Q: The target is a MarR family transcriptional regulator from Actinomycetota, with this sequence: MADHSSTALLDHLGRLSRSRAEAALAPLGMRSRHLVALTLLREHGPGTQQALAASLSIDRTNLVGLLNELEAGGHVTRHRSPEDRRRHIVALTPAGEQVLQDAEQRVADAEEELLQRLSAEERETLYALLARATNGHAIDCVGEAGLRDPQPQLDAAP

The starting design is a 70-residue minibinder: PSLEDLLAAYLFLKSLDVEGQATDFEKYLLLRFERALSDSGDPEIQRRYDALKAGDAKEAPLYEFERKYR

Where does it sit on the target?

A: On a mostly helical site. Binder helix 2 lies against target Ala21, Leu35, Val36, Thr39, Leu40 and Val107, with salt bridges to target Arg33, Glu43 and Glu111. The binder's N-terminus and helix 1 meet target Tyr127, Ala131 and Thr134. All structures and effects here come from comparing computer predictions of the interface, not from measurement.

Q: What does K27N do in helix 2?

A: Its predicted effect is negative. Binder Lys27 rests against target Val36 and hydrogen-bonds to target Ser57, whereas the variant cannot be placed reliably. Asparagine can also hydrogen-bond, but may be too short to serve both partners.

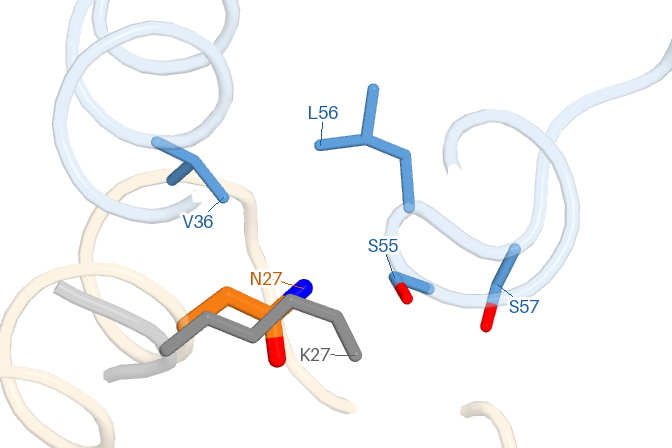
K27N beside target Val36, Ser55, Leu56 and Ser57, with the old side chain gray, the new one orange and target residues blue. Only one of the repeated predictions is pictured each time, with dashes for its possible hydrogen bonds; the text goes by what most predictions agree on, which may be fewer bonds.

Q: And Y28R, one position along?

A: The predicted effect is strongly negative. Binder Tyr28 lies against target Leu35, and with arginine no dependable arrangement emerges. A charged group is probably a poor replacement for a ring on this nonpolar surface.

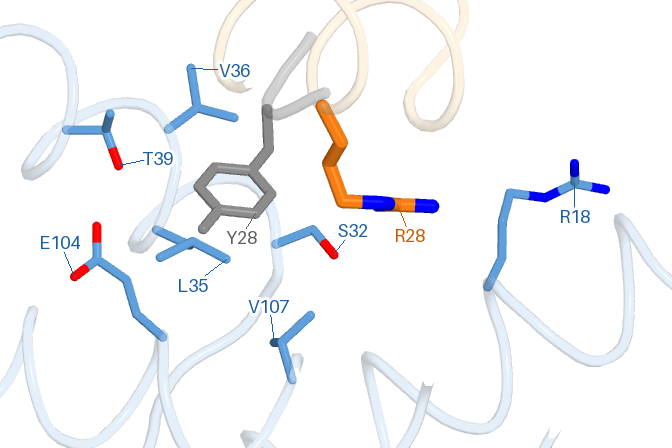
Y28R laid onto the parent's pose, near target Leu35, Val36, Thr39, Glu104 and Val107.

Q: How does L31V fare, a turn further on?

A: It has a negative predicted effect. Binder Leu31 spans target Val36, Thr39 and Leu40. The variant's placement is uncertain, but valine's shorter reach and lower helix propensity could both count against it.

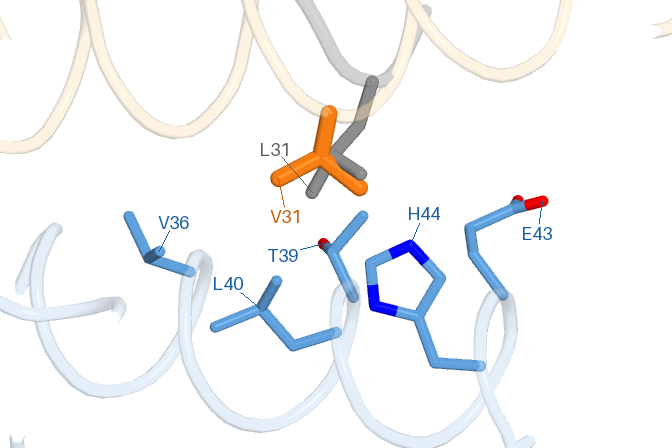
L31V with target Val36, Thr39, Leu40, Glu43 and His44.

Q: What about F25V, near the start of that helix?

A: The prediction is negative. The ring of binder Phe25 contacts target Arg18, Ala21 and Val107, while valine only grazes target Arg18 and Ser32. The binder shifts, and its Leu31 loses target Val36. Valine seems too small to fill the ring's place.

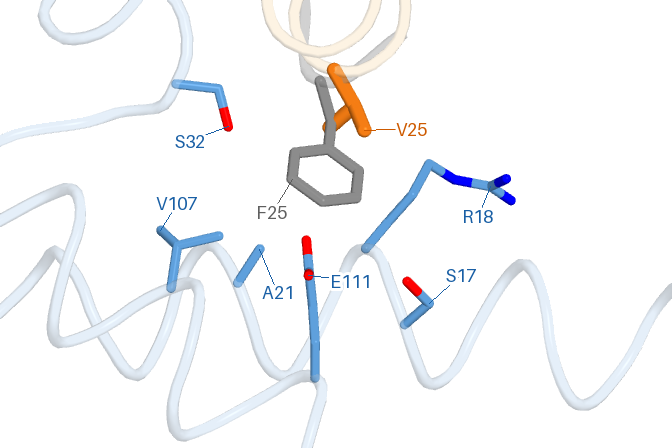
F25V among target Arg18, Ala21, Ser32 and Val107.

Q: What happens with D17N in helix 1 and D24L in helix 2 together?

A: Their predicted effect is large and negative. Binder Asp17 only skims target Ser57, but binder Asp24 sits against target Ser32 and Arg33, forming a salt bridge with the arginine. The variant has no trustworthy placement. Losing that charge pair is a plausible cause, though this variant cannot separate the substitutions.

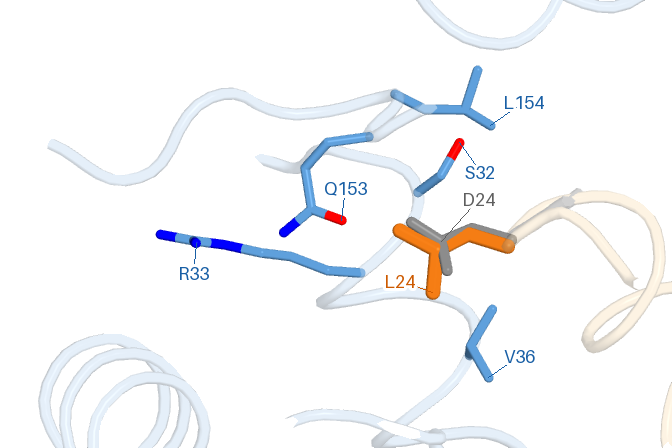
D24L near target Ser32, Arg33 and Val36.

Q: What does Y28W give?

A: A neutral predicted effect. The binder adopts a different pose, in which tryptophan keeps tyrosine's contact with target Leu35, adds target Thr39, Glu104 and Val107, and hydrogen-bonds to the threonine. A larger ring apparently fits, but the added contacts bring no net gain, so tyrosine stays.

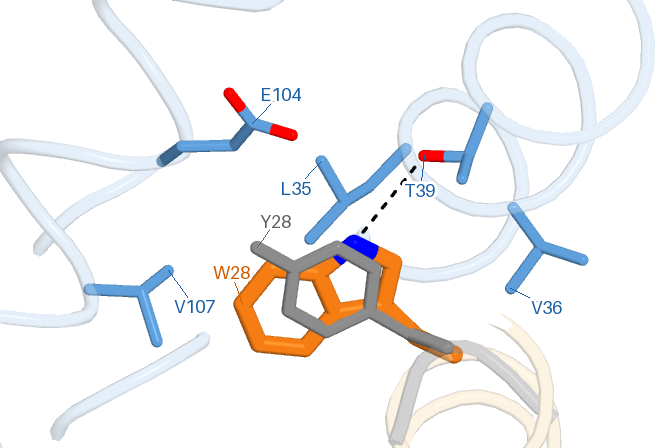
Y28W with target Leu35, Val36, Thr39, Glu104 and Val107.

Q: And S15N, in helix 1?

A: The prediction is essentially unchanged. Binder Ser15 brushes target Ala138, and after a shift in pose asparagine brushes target Cys141 as well. Neither small polar side chain engages this surface much.

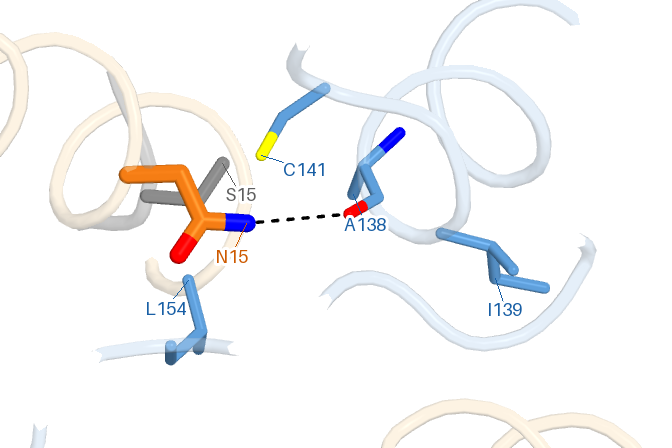
S15N near target Ala138, Ile139 and Cys141.

Q: What about S15Y at the same position?

A: This is also predicted to be neutral. Tyrosine makes fuller contact than serine, settling against target Cys141. As the binder shifts, its Leu11 gains target Val142 and its Leu31 loses target Val36, so the changes may cancel. The starting design remains the parent sequence.

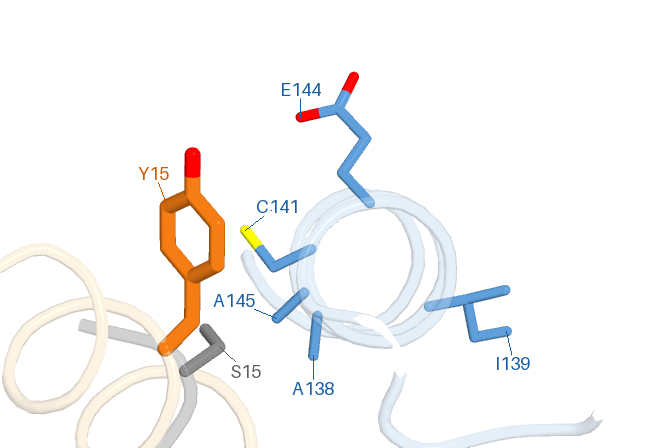
S15Y near target Ala138, Ile139, Cys141, Glu144 and Ala145.

Q: What does D56F do in helix 3?

A: Its predicted effect is positive. Binder Asp56 has no consistent partner on the target, whereas phenylalanine, with the binder in a different pose, lies against target Cys141 and Val142. The ring probably covers a nonpolar patch that a carboxylate suits poorly. D56F joins the parent sequence.

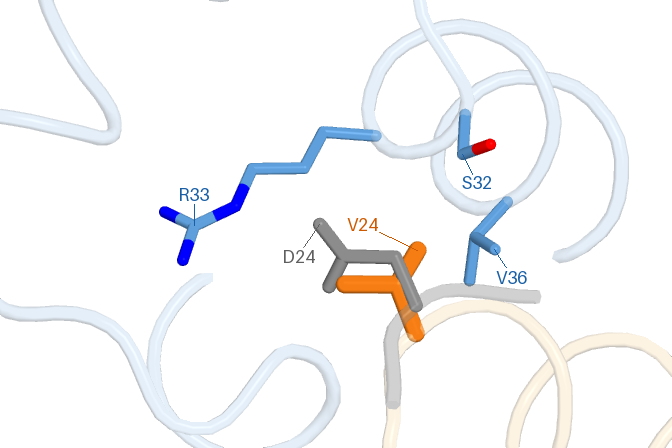
D24V beside target Ser32, Arg33 and Val36.

Q: Before building on that, how does D24V compare with the starting design?

A: Its predicted effect is strongly negative, and the variant cannot be positioned with confidence. Valine cannot keep binder Asp24's salt bridge to target Arg33. As the substitution stands alone here, it supports the inference that losing aspartate also hurts the D24L variant.

Q: And F12V in helix 1 with L31K, also on the starting design?

A: The pair has a large negative predicted effect. Binder Phe12 originally contacts target Thr134, and binder Leu31 covers target Val36, Thr39 and Leu40. No reliable complex emerges for the variant. A charge on that largely nonpolar patch may be costly, but so may the lost ring.

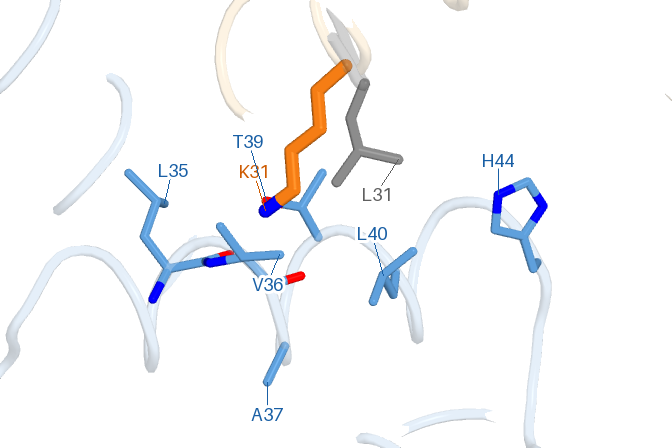
L31K laid onto the parent's pose, near target Leu35, Val36, Thr39 and Leu40.

Q: What about F12M with K27A on that same background?

A: The predicted effect is negative, and the placement is again uncertain. Methionine replaces the ring beside target Thr134, while alanine cannot supply lysine's hydrogen bond to target Ser57. This agrees with K27N, although either substitution could contribute.

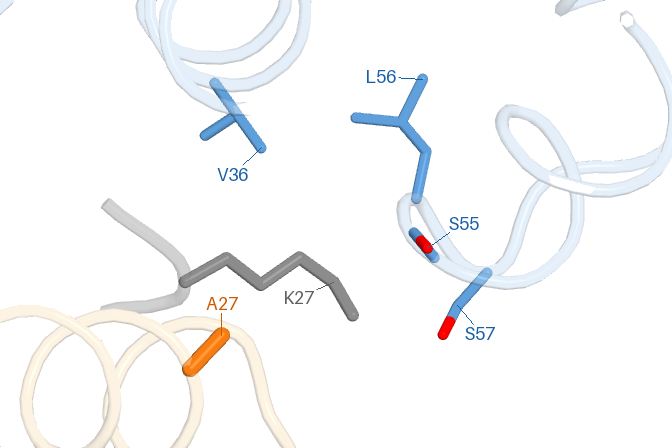
K27A laid onto the parent's pose, with target Val36, Ser55, Leu56 and Ser57.

Q: Which of these variants goes forward?

A: Only D56F, with its new contacts to target Cys141 and Val142.

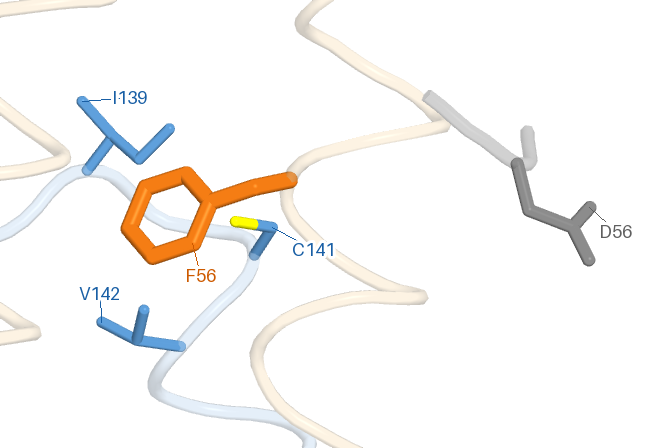
D56F with the old binder laid onto the new pose, near target Ile139, Cys141 and Val142.

Q: How does Y28I fare on that parent sequence?

A: It is neutral in the predictions. Binder Tyr28 now contacts target Leu35, Thr39 and Glu104, while isoleucine contacts target Leu35 and Val36. The pose shifts, and binder Asp24 gains hydrogen bonds to target Ser32 and the backbone of target Arg33, plus contact with target Val36. An aromatic ring therefore seems dispensable, but the parent sequence keeps tyrosine.

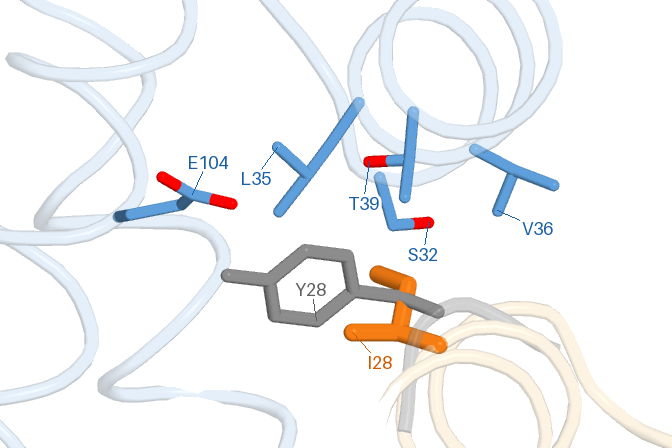
Y28I with target Ser32, Leu35, Val36, Thr39 and Glu104.

Q: And the charge reversal E44K, in helix 3?

A: No real change is predicted. Neither side chain has a lasting contact with the target. With a shift in pose, binder Arg32 gains a salt bridge to target Glu111 and binder Tyr28 loses target Thr39. The substitution is not kept.

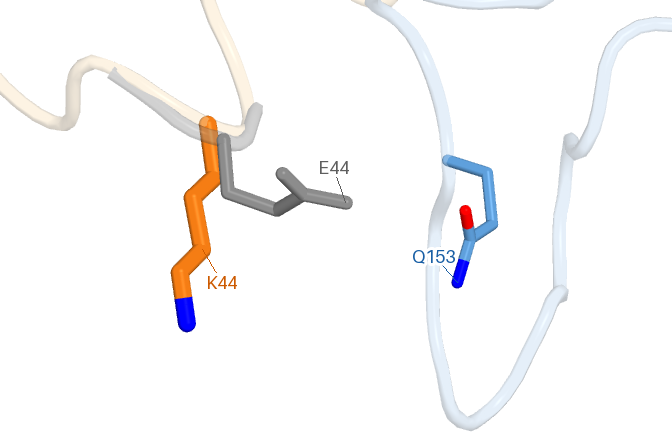
E44K with target Gln153.

Q: What does F33I do in helix 2?

A: The predicted effect is positive. Both phenylalanine and isoleucine only graze target Tyr127, so their own contacts do not explain it. The smaller side chain may let the binder settle differently: its Leu6 gains target Tyr127, its Asp24 hydrogen-bonds to target Ser32, and its Phe25 reaches target Glu22. F33I is carried forward with D56F.

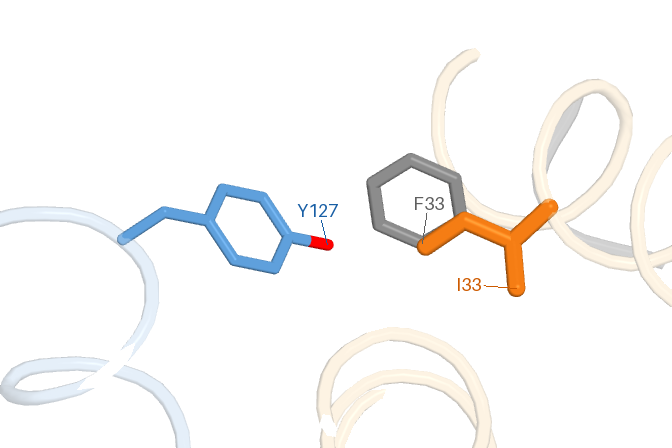
F33I beside target Tyr127.

Q: What about L7M and A8S together, in helix 1?

A: They come out neutral in the prediction. Binder position 7 has no steady contact as leucine or methionine, and position 8 only skims target Ala131 and Asn135 as alanine or serine. The pose shifts and binder Phe65 loses target His44, Gly47 and Leu52, without evident net cost. The parent sequence is unchanged.

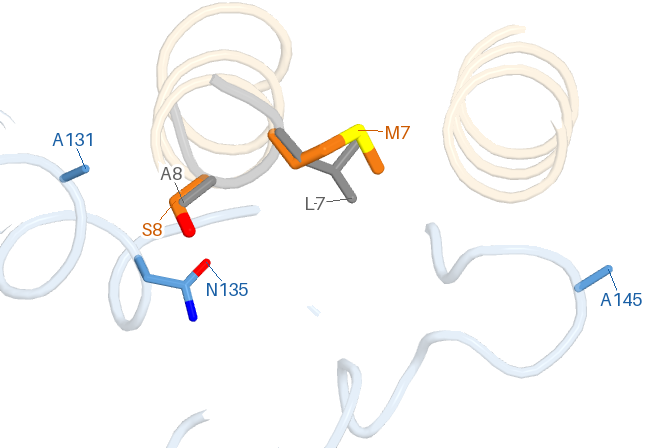
L7M and A8S with target Ala131, Asn135 and Ala145.

Q: And P1W at the N-terminus, combined with Y28L?

A: This variant's predicted effect is negative. Tryptophan keeps proline's contact with target Tyr127 and adds a hydrogen bond to it. Leucine keeps target Leu35 and Thr39 but trades target Glu104 for Val36. The binder shifts, and although its Asp24 gains target Val36 and a backbone hydrogen bond to target Arg33, its Asp5 loses target Tyr127 and Ala128, and its Leu6 loses that tyrosine too. The bulky terminus may displace helix 1, but neither substitution is isolated.

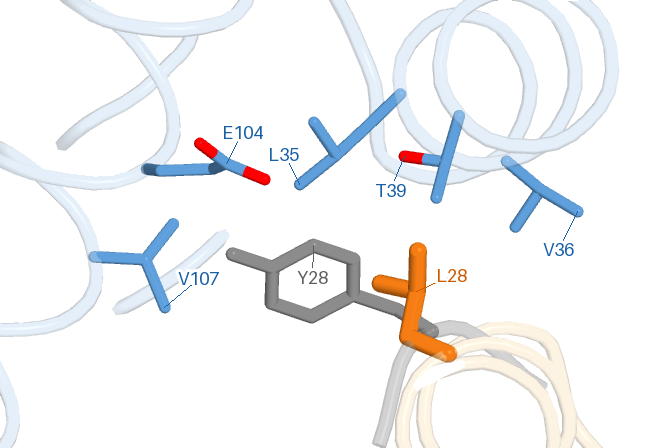
Y28L with target Leu35, Val36, Thr39, Glu104 and Val107.

Q: What comes of L11R in helix 1 with L29Y in helix 2?

A: A positive predicted effect. Binder Arg11 keeps leucine's contact with target Ala138 and adds hydrogen bonds to the side chain and backbone of target Asn135. Binder Tyr29 lightly meets target Val107 and Glu111, where leucine has no steady contact. The pose shifts, and binder Phe65 loses target His44, Gly47 and Leu52. Arginine's nonpolar stem and polar tip seem well suited here, but the credit belongs to the pair, and both enter the parent sequence.

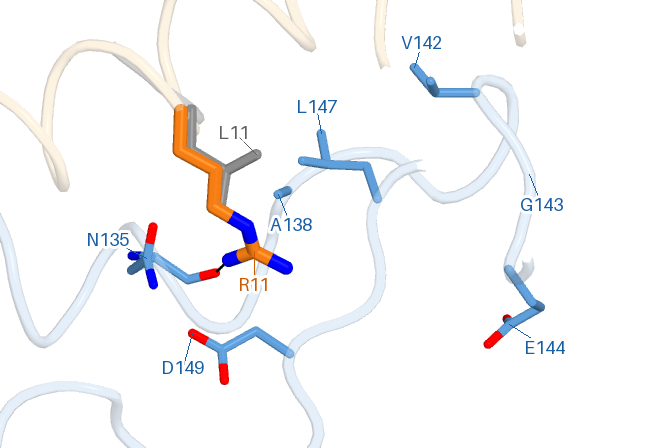
L11R near target Asn135, Ala138 and Val142.

Q: How does Y63R fare, in helix 4?

A: Its predicted effect is neutral. Binder Tyr63 has no consistent target contact, whereas arginine reaches target Ile139, as do binder Phe56 and Glu59 after a shift. These added contacts yield no clear advantage, so tyrosine stays.

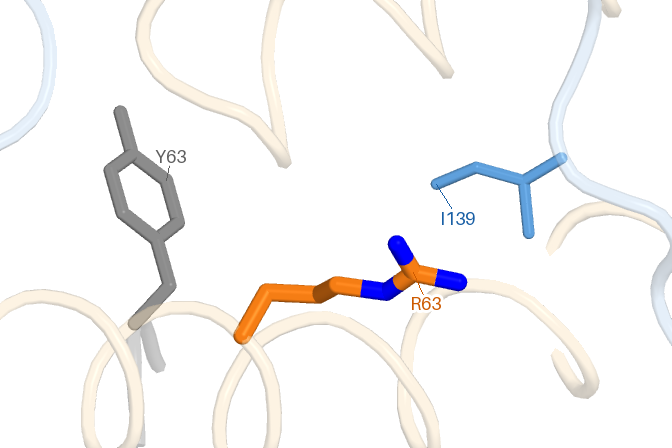
Y63R with the old binder laid onto the new pose, beside target Ile139.

Q: Which design ranks best overall?

A: The one carrying L11R, L29Y, F33I and D56F. Their combined predicted effect is strongly positive relative to the start, and the interface is modelled with confidence. Its sequence is: PSLEDLLAAYRFLKSLDVEGQATDFEKYYLLRIERALSDSGDPEIQRRYDALKAGFAKEAPLYEFERKYR

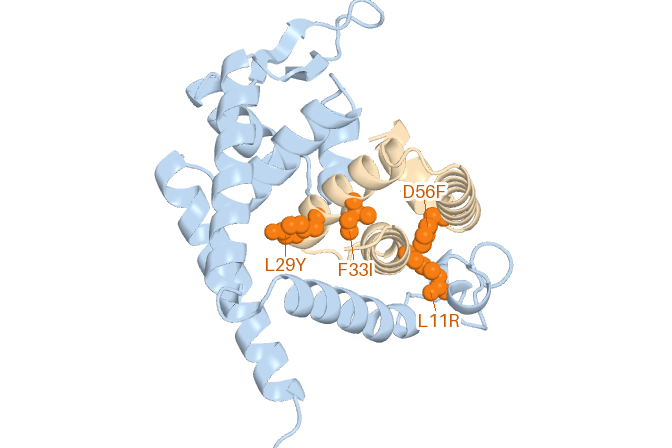
The whole final complex, with the target pale blue, the binder pale orange and the side chains that differ from the start as orange spheres.

Q: What does this target want from a binder?

A: The predictions favor a helix 2 with a nonpolar face flanked by polar anchors. On the binder, that means Phe25 against target Ala21 and Leu25, a sizeable uncharged residue at position 28 against target Leu35, and Leu31 against target Thr39 and Leu40. Tyrosine, tryptophan and isoleucine all serve at 28. Binder Asp24 pairs with target Arg33, and the long binder Lys27 reaches target Ser55 and Ser57. Binder Arg32 and Arg35 form modelled salt bridges to target Glu104 and Glu43, though no variant tests them.

Around this core, the predictions favor binder Phe56 against target Val142, isoleucine at binder position 33, and binder Arg11 bonding to target Asn135 in combination with binder Tyr29, with helix 1 staying close to target Tyr127. They disfavor a nonpolar residue at binder position 24, shorter side chains at 25, 27 or 31, and a positive charge at 28 or possibly 31. Extra contacts alone, as at binder positions 15 and 63, do not ensure stronger predicted binding.